Client: The target is a DUF192 domain-containing protein from Burkholderiaceae.

Target sequence: MKPARISAGGAPLTLDLNITTGMFDRLKGWMGRKSIAERDALLIQPCNSIHTWFMYAPIDVVFLDRHRRVVGVRNNVGPRRLCMHWRAAAALELQAGRSAALGLAPGVQLDIDDGGTR

Starting minibinder: DDAAEFERFKQPAKNEIDTVIGLIEDELRAEGKKDDAAKIKAAAPVLKTKVVDANEAKPKGEIEIKINLKAAIENPENIADITVRHQ

In silico complex, binder last:
């Protein structure tokens, strides 16, 4: 997985974002995690669906189009779920409640910087 | 157009279902539950059909799938509760 920075509307978000870097990372996601911290964030790409089958804690799921615009938000997704969004190109996983705390809603533009800035 | 986007969605959605079903099968086999794993594998086509059918009735929706593992082992037709939401 690859660390990155993330902002919304030009304002940095208080998240420690990691980005999946292969098919295996994409499939595993946060499987087996017993807890998800407030700053934890995982971007899964390419992705139009996520599952929580092996999760032990709820998460928020934010679906993004190819331009990193939010197209859907699923709050407090419990274990053993499969969520899909027909317009999604990526999915952002957060601690349950963080999407609301950060104001993430359909139409919000995200900017993701994986360290190539400068 | 919505119809073209839905056509592009179908195959990735079916692939994700196969991935999740495969992960569940692997877990069940690791627990020594080979018969249950076979039953879950048999439910994959049922789930794919349910997802496509649900979205064809309301193609502009988001799909949420709750997998009912115990129910699926008893009857593959009960693999999931599917909710389609409109944006």
């Amino acid at each position: 997985m690859k660390p990155a920075r993330i902002s919304a509307g030009g304002a940095p978000l208080t998240l420690d974002l990691n980005i999946t870097t292969g098919m295996f990372d994409r499939l595993k996601g946060w499987m087996g995690r017993k807890s998800i911290a407030e700053r934890d964030a995982l971007l899964i790409q390419p992705c139009n669906s996520i599952h929580t089958w092996f999760m032990y804690a709820p998460i928020d799921v934010v679906f993004l189009d190819r331009h990193r615009r939010v197209v859907g938000v699923r709050n407090n997704v419990g274990p053993r779920r499969l969520c899909m969004h027909w317009r999604a190109a990526a999915a952002l996983e957060l601690q349950a409640g963080r999407s609301a705390a950060l104001g993430l809603a359909p139409g919000v533009q995200l900017d993701i910087d994986d360290g190539g800035t400068r | 157009d919505d119809a073209a986007e839905f056509e592009r969605f179908k195959q990735p959605a079916k692939n994700e279902i196969d991935t999740v079903i495969g992960l569940i099968e692997d877990e069940l086999r690791a627990e020594g539950k080979k018969d249950d794993a076979a039953k879950i594998k048999a439910a994959a086509p049922v789930l794919k059909t349910k997802v496509v059918d649900a979205n064809e009735a309301k193609p502009k929706g988001e799909i949420e799938i709750k997998i009912n593992l115990k129910a699926a082992i008893e009857n593959p037709e009960n693999i999931a509760d599917i909710t389609v939401r409109h944006q």

Consultant: All structures and binding effects here are model predictions, so experiments might show something different.

Client: The first round is Ile67Val, on the binder's first strand, where isoleucine rests against target Trp53. What happens?

Consultant: The predicted effect is neutral, so the starting design remains the current lead. Valine still reaches Trp53, which suggests that the extra carbon is dispensable.

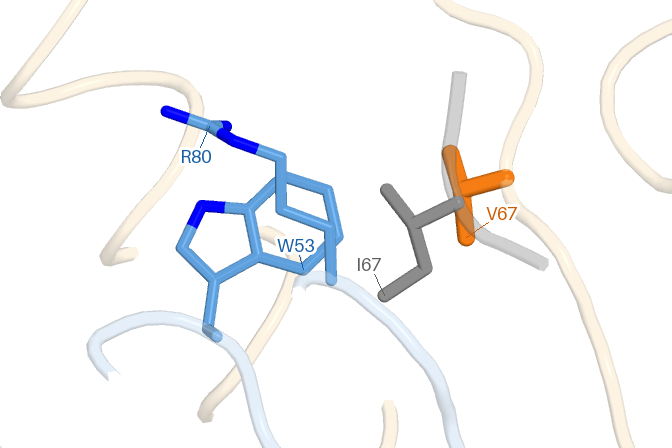
Ile67Val, with the old side chain in gray, the new one in orange, and target Trp53 and Arg80 in blue. These views use one predicted model apiece and draw its polar contacts as dashes; the discussion ignores those that don't recur across predictions.

Client: In the binder's first helix, Glu5 touches target Trp86 and forms a salt bridge with target Arg87. What about Glu5Ile?

Consultant: It scores level with the current lead and is set aside. Isoleucine keeps the Trp86 contact without the bridge, while binder Glu27 pairs with target Arg80, possibly compensating.

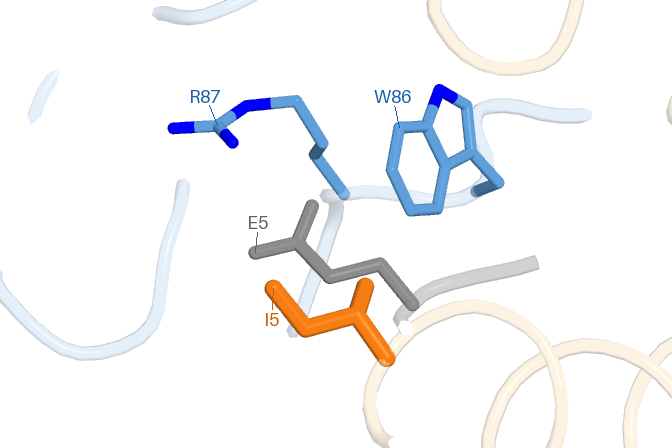
Glu5Ile beside target Trp86 and Arg87.

Client: Binder Ile63, on the first strand, hydrogen-bonds to target Met84, backbone to backbone. How does Ile63Tyr fare?

Consultant: It is predicted to bind about as well, and isn't kept. The backbone bond persists and the ring leans on Met84, but that added contact seems to bring little.

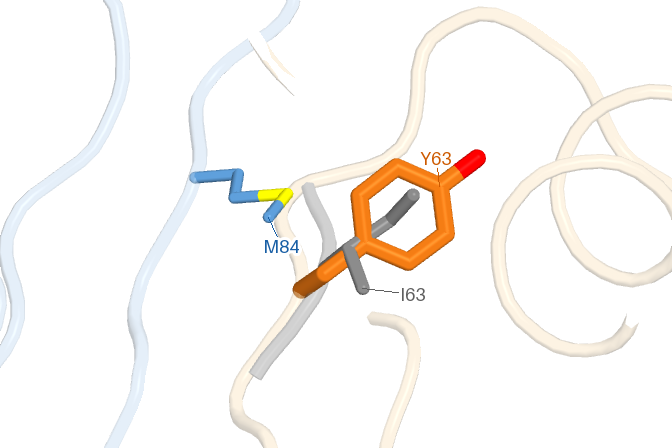
Ile63Tyr beside target Met84.

Client: Asp2, early in the binder's first helix, meets target Trp86 and pairs with target Arg87. What does Asp2Trp do?

Consultant: Little changes in silico, so aspartate stays. The new ring lies against Trp86, and binder positions 2 and 5 both lose their bridges to Arg87. New contacts from binder Leu23 and Glu27 may offset that.

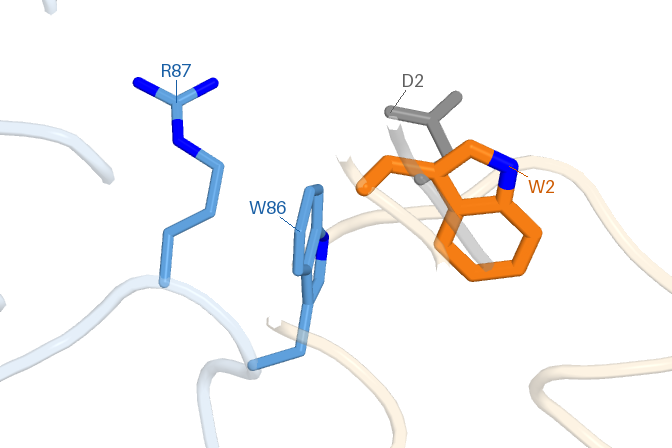
Asp2Trp near target Trp86 and Arg87.

Client: And Asp2Val, replacing the same aspartate with something small and nonpolar?

Consultant: It ties with the current lead and is dropped. Valine also touches target Trp86, so this contact apparently needs no large side chain.

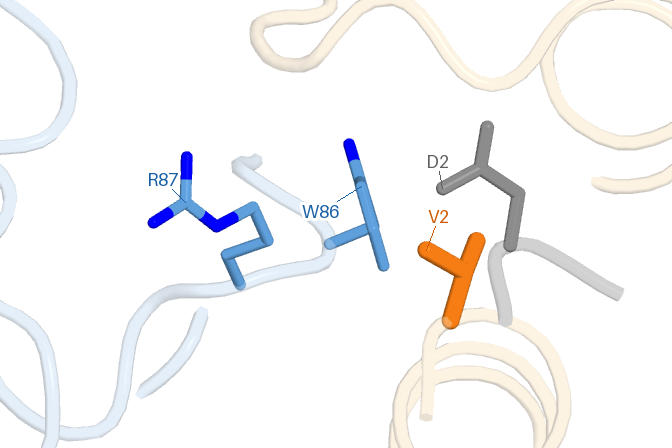
Asp2Val with target Trp86 and Arg87.

Client: This round combines Glu62Gln and Lys66Asp on the first strand. The glutamate contacts target Arg74 and His85, and the lysine lies against the similarly charged target Arg81.

Consultant: The predicted effect is neutral, and neither is kept. Binder Gln62 meets target His85, Trp86 and Arg87, while Asp66 bridges to target Arg74 and Arg81. The strand pairing slips by two residues, so binder Ile65 now bonds to target Met84. That rearrangement may cancel the benefit of matching charges.

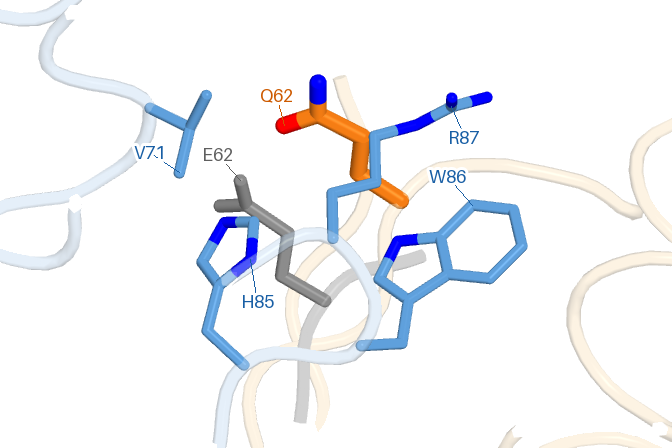
Glu62Gln near target His85, Trp86 and Arg87, with the old binder laid onto the new pose.

Client: Back at binder Asp2, next to target Trp86 and Arg87, what comes of Asp2Phe?

Consultant: It scores about the same, leaving the current lead in place. Phenylalanine touches Trp86 and gives up the salt bridge, as tryptophan and valine do. The position looks permissive.

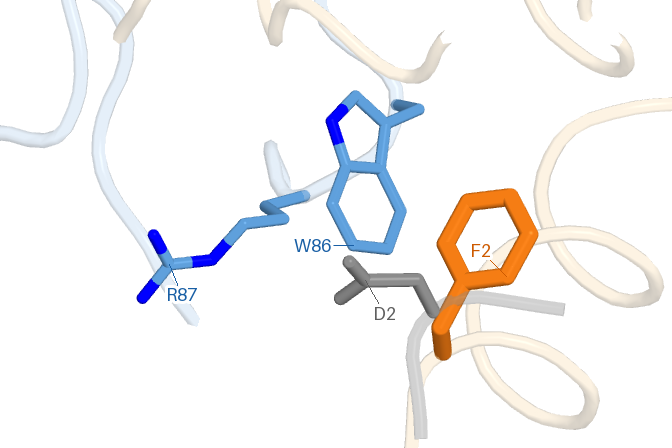
Asp2Phe alongside target Trp86 and Arg87.

Client: What about Ile63Val, where the binder's backbone pairs with target Met84?

Consultant: It is predicted to bind better and becomes the current lead. The pairing holds, binder Glu16 gains a hydrogen bond to target His51's backbone, and binder Val20 reaches target Trp53. Valine suits strands, and its smaller size may let the first helix settle more closely.

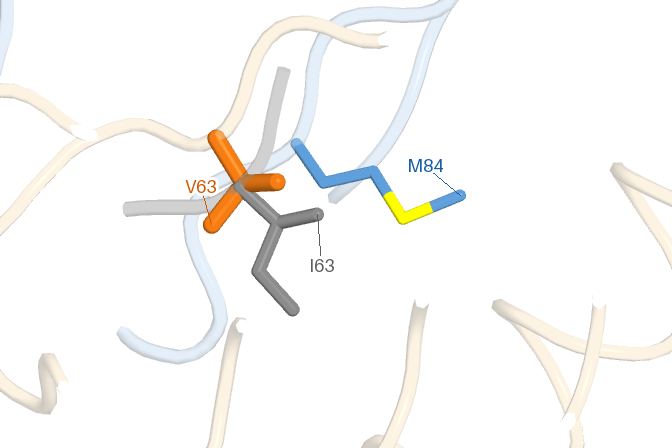
Ile63Val next to target Met84.

Client: Arg85, on the binder's second strand, sits near target Arg74. How does Arg85Phe compare?

Consultant: It outperforms the current lead in silico and is carried forward. The ring rests against Arg74. The likely gain comes from replacing repulsion between positive charges with an aromatic face, a good partner for arginine.

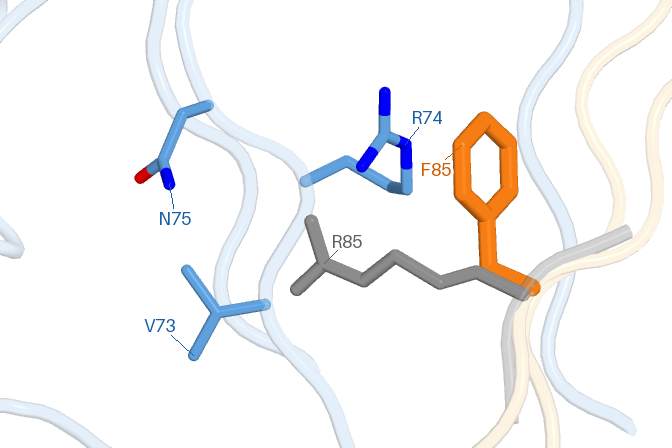
Arg85Phe with target Val73, Arg74 and Asn75.

Client: Next come Glu27Val and Gly61Ser. The first-helix glutamate hydrogen-bonds to target Trp53 and bridges to target Arg80; the loop glycine grazes target Met84 and His85.

Consultant: The pair scores below the current lead and is discarded. Valine contacts target Phe54, and serine only brushes target Trp86. Losing the glutamate's polar bonds could explain it, though so could losing glycine's flexibility.

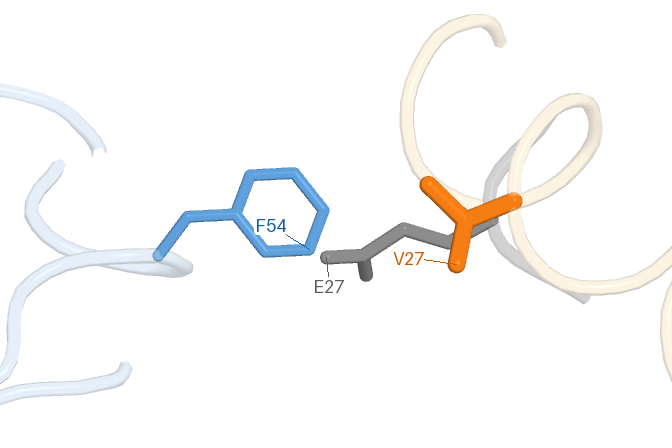
Glu27Val beside target Phe54, with the old binder overlaid on the new pose.

Client: What of Phe9Ser with Leu23Glu, both in the first helix? The phenylalanine nestles against target Asn48, Met84 and Trp86, and the leucine against target Trp53 and Phe54.

Consultant: The predicted effect is strongly negative, so both are dropped. The binder can't be placed reliably, leaving no new contacts to interpret. Making both hydrophobic sites polar probably removes important packing, but the edits' shares are unknown.

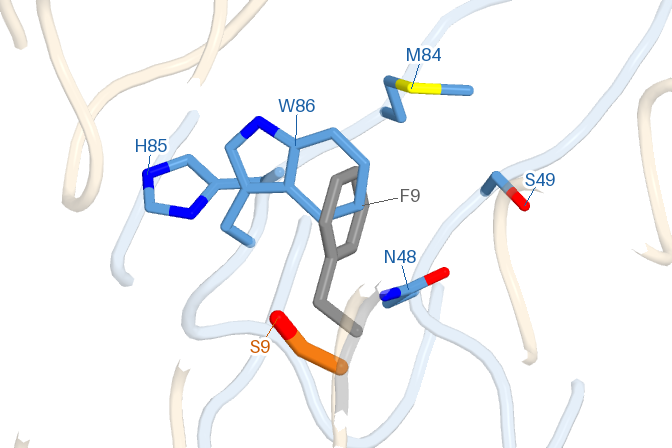
Phe9Ser with target Asn48, Met84 and Trp86.

Client: And Lys66Asp alone, replacing the lysine beside target Arg81?

Consultant: It is predicted to bind far worse, so lysine stays. Aspartate bridges to target Arg74 and Arg81, but the pose shifts: binder Phe9 leaves target Met84, and binder Glu16 loses target His51. The bridges seem to come at the expense of alignment. The earlier neutral result includes Glu62Gln and precedes Ile63Val and Arg85Phe, so context may matter.

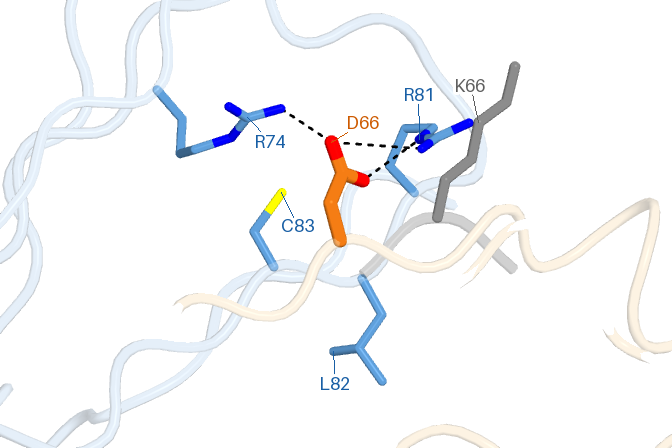
Lys66Asp near target Arg74, Arg81 and Cys83, with the old binder superimposed on the new pose.

Client: This round pairs Ile17Val in the first helix with Leu69Val in the third. The isoleucine touches target Met84, while the leucine now has no consistent partner.

Consultant: Together they score above the current lead, and both are kept. Binder Val17 just skims target Leu82, and binder Val69 meets target Trp53. Smaller side chains may fit this hydrophobic surface better, though neither edit can be credited alone.

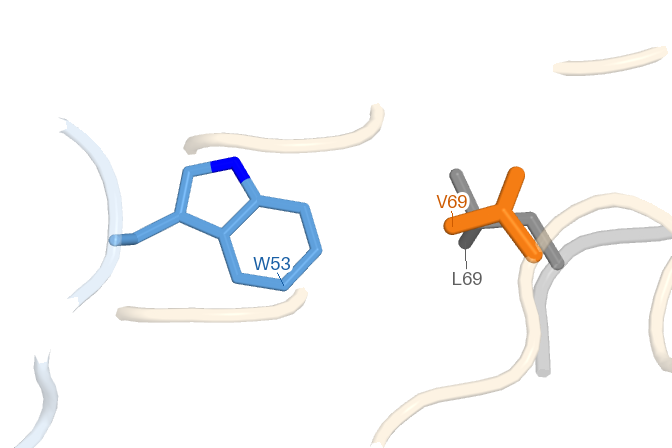
Leu69Val beside target Trp53.

Client: How about Glu5Tyr with Phe9Gln? The glutamate engages target Trp86 and Arg87, and the phenylalanine target Asn48, Met84 and Trp86.

Consultant: This variant underperforms badly in silico and is left behind. Tyrosine hydrogen-bonds to the target backbone at Arg87, and glutamine at Trp86 and Ala88. Those bonds apparently can't replace the glutamate's salt bridge and the phenylalanine's contact with Met84.

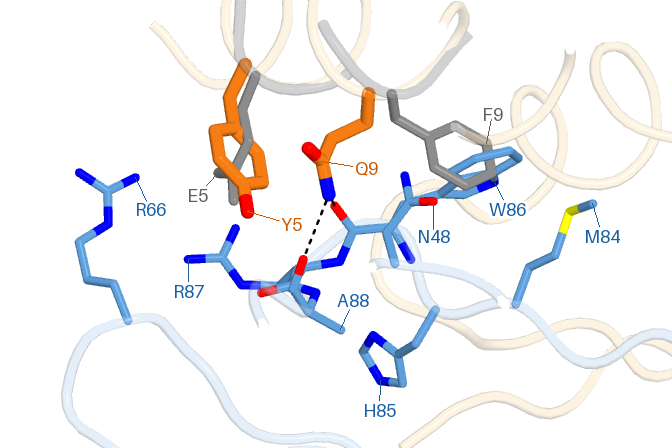
Phe9Gln and Glu5Tyr among target Asn48, Met84, Trp86, Arg87 and Ala88.

Client: Binder Glu16 lies along target Ser49, Ile50 and Leu82 and bonds to target His51's backbone; binder Phe85 covers target Arg74. What do Glu16Asp and Phe85Ile do?

Consultant: They score far below the current lead, which stands. Aspartate hydrogen-bonds to Ser49 but seems too short for His51. Isoleucine still touches Arg74, without an aromatic face. Either loss could be responsible.

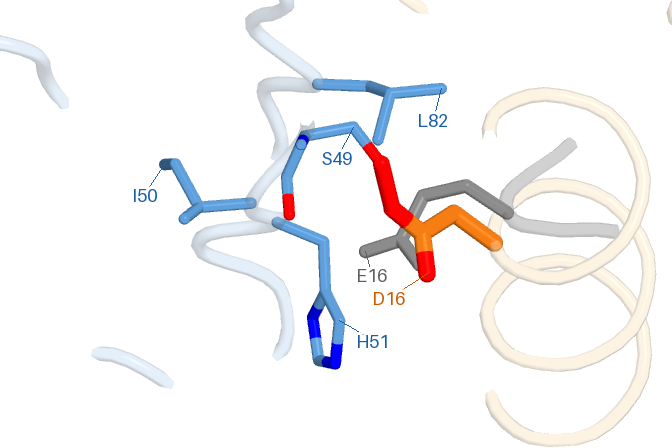
Glu16Asp with target Ser49, Ile50, His51 and Leu82.

Client: What about Phe9Met by itself, at the site bordered by target Asn48, Met84 and Trp86?

Consultant: Predicted binding is much worse, so phenylalanine remains. Methionine touches Trp86 and its backbone bonds to Asn48, but it misses Met84. This lone edit suggests that being hydrophobic isn't enough here and that the ring's shape matters.

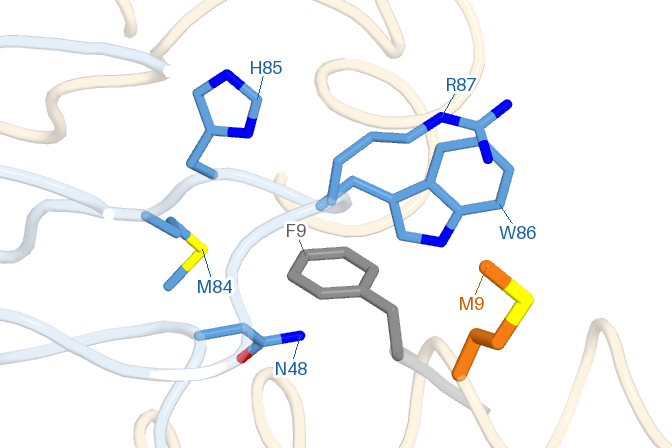
Phe9Met amid target Asn48, Met84 and Trp86.

Client: Now Asn55Ile with Ile65Val. The asparagine, in the second helix, lightly touches target Met84 and Trp86. The strand isoleucine pairs with target Leu82's backbone and contacts both Leu82 and Met84.

Consultant: The predicted effect is large and negative, and neither is adopted. Binder Ile55 finds no lasting contact, while Val65 keeps target Leu82 but loses Met84. Thinner packing around Met84 is a plausible cause, and both edits might contribute.

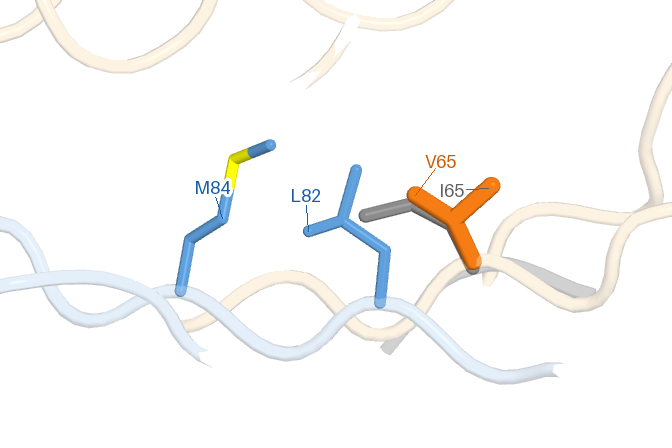
Ile65Val beside target Leu82 and Met84.

Client: And Asp2Arg with Phe9Trp? The aspartate meets target Trp86 and Arg87, and the phenylalanine again sits among target Asn48, Met84 and Trp86.

Consultant: The pair is predicted to bind far worse and is rejected. Arginine brings a positive charge close to Arg87, and tryptophan keeps Asn48 and Trp86 but not Met84. Since position 2 tolerates other edits, I suspect the bulkier ring, though repulsion may add to the damage.

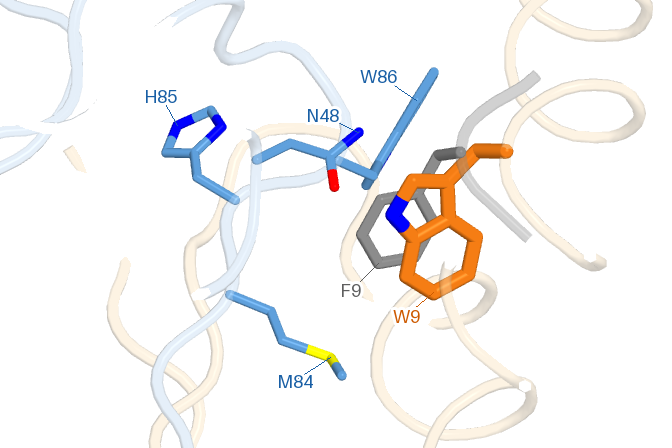
Phe9Trp near target Asn48, Met84 and Trp86.

Client: Lys58Thr and Gln87Asn both fall in binder loops. The lysine has no regular target partner, and the glutamine touches target Pro106. What is the result?

Consultant: The predicted effect is positive, making this the current lead. Binder Thr58 bonds through its backbone to target Trp86, and binder Asn87 to the backbone of target Val71. Binder Asn55 also engages target Met84 and Trp86. Together these may secure the interface's edges.

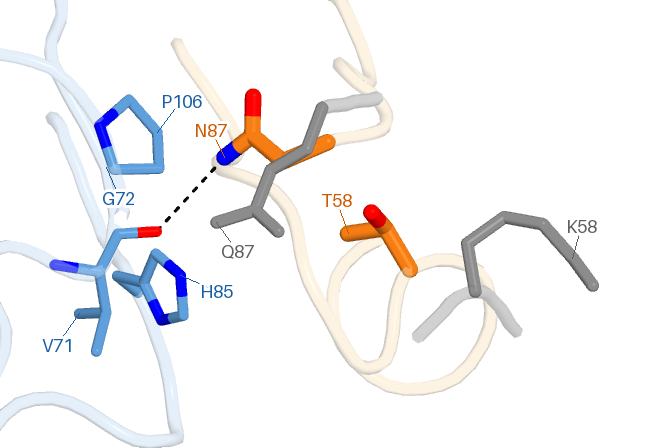
Gln87Asn and Lys58Thr with target Val71, Gly72, His85 and Pro106.

Client: Which design is best overall?

Consultant: The one carrying Ile17Val, Lys58Thr, Ile63Val, Leu69Val, Arg85Phe and Gln87Asn, which is predicted to bind far better than the start.

Its sequence: DDAAEFERFKQPAKNEVDTVIGLIEDELRAEGKKDDAAKIKAAAPVLKTKVVDANEATPKGEVEIKINVKAAIENPENIADITVFHN

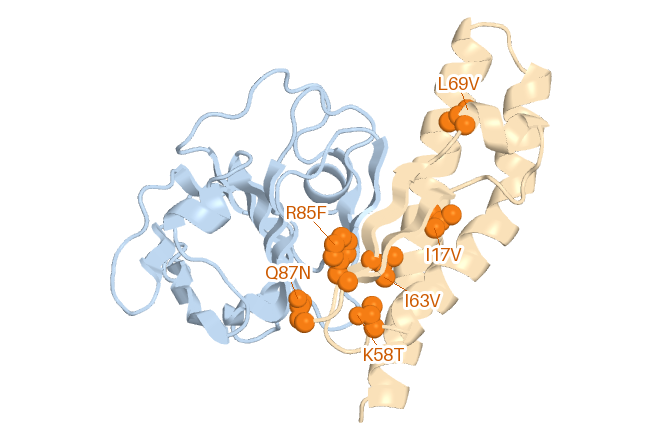
The final complex, with the target in pale blue, the binder in pale orange, and side chains that differ from the start as orange spheres.

Client: So what does this target want from a binder?

Consultant: The predictions favor a strand whose Val63 and Ile65 pair with the target backbone at Met84 and Leu82, beside a helix presenting Phe9 to target Asn48, Met84 and Trp86. Every variant replacing that phenylalanine scores far lower, although only methionine appears alone.

They also favor aliphatic binder residues at 20, 23, 24, 67 and 69 around target Trp53, and an aromatic ring at binder 85 facing target Arg74. Paired edits give weaker support to glutamates at binder 16 and 27, reaching target His51 and Arg80, and to small polar residues at binder 55, 58 and 87. Binder positions 2 and 5 tolerate the nonpolar replacements tried.

By these predictions, avoid making the hydrophobic contacts polar, putting a positive charge at binder 85, or adding salt bridges that displace the binder, as aspartate at 66 appears to do.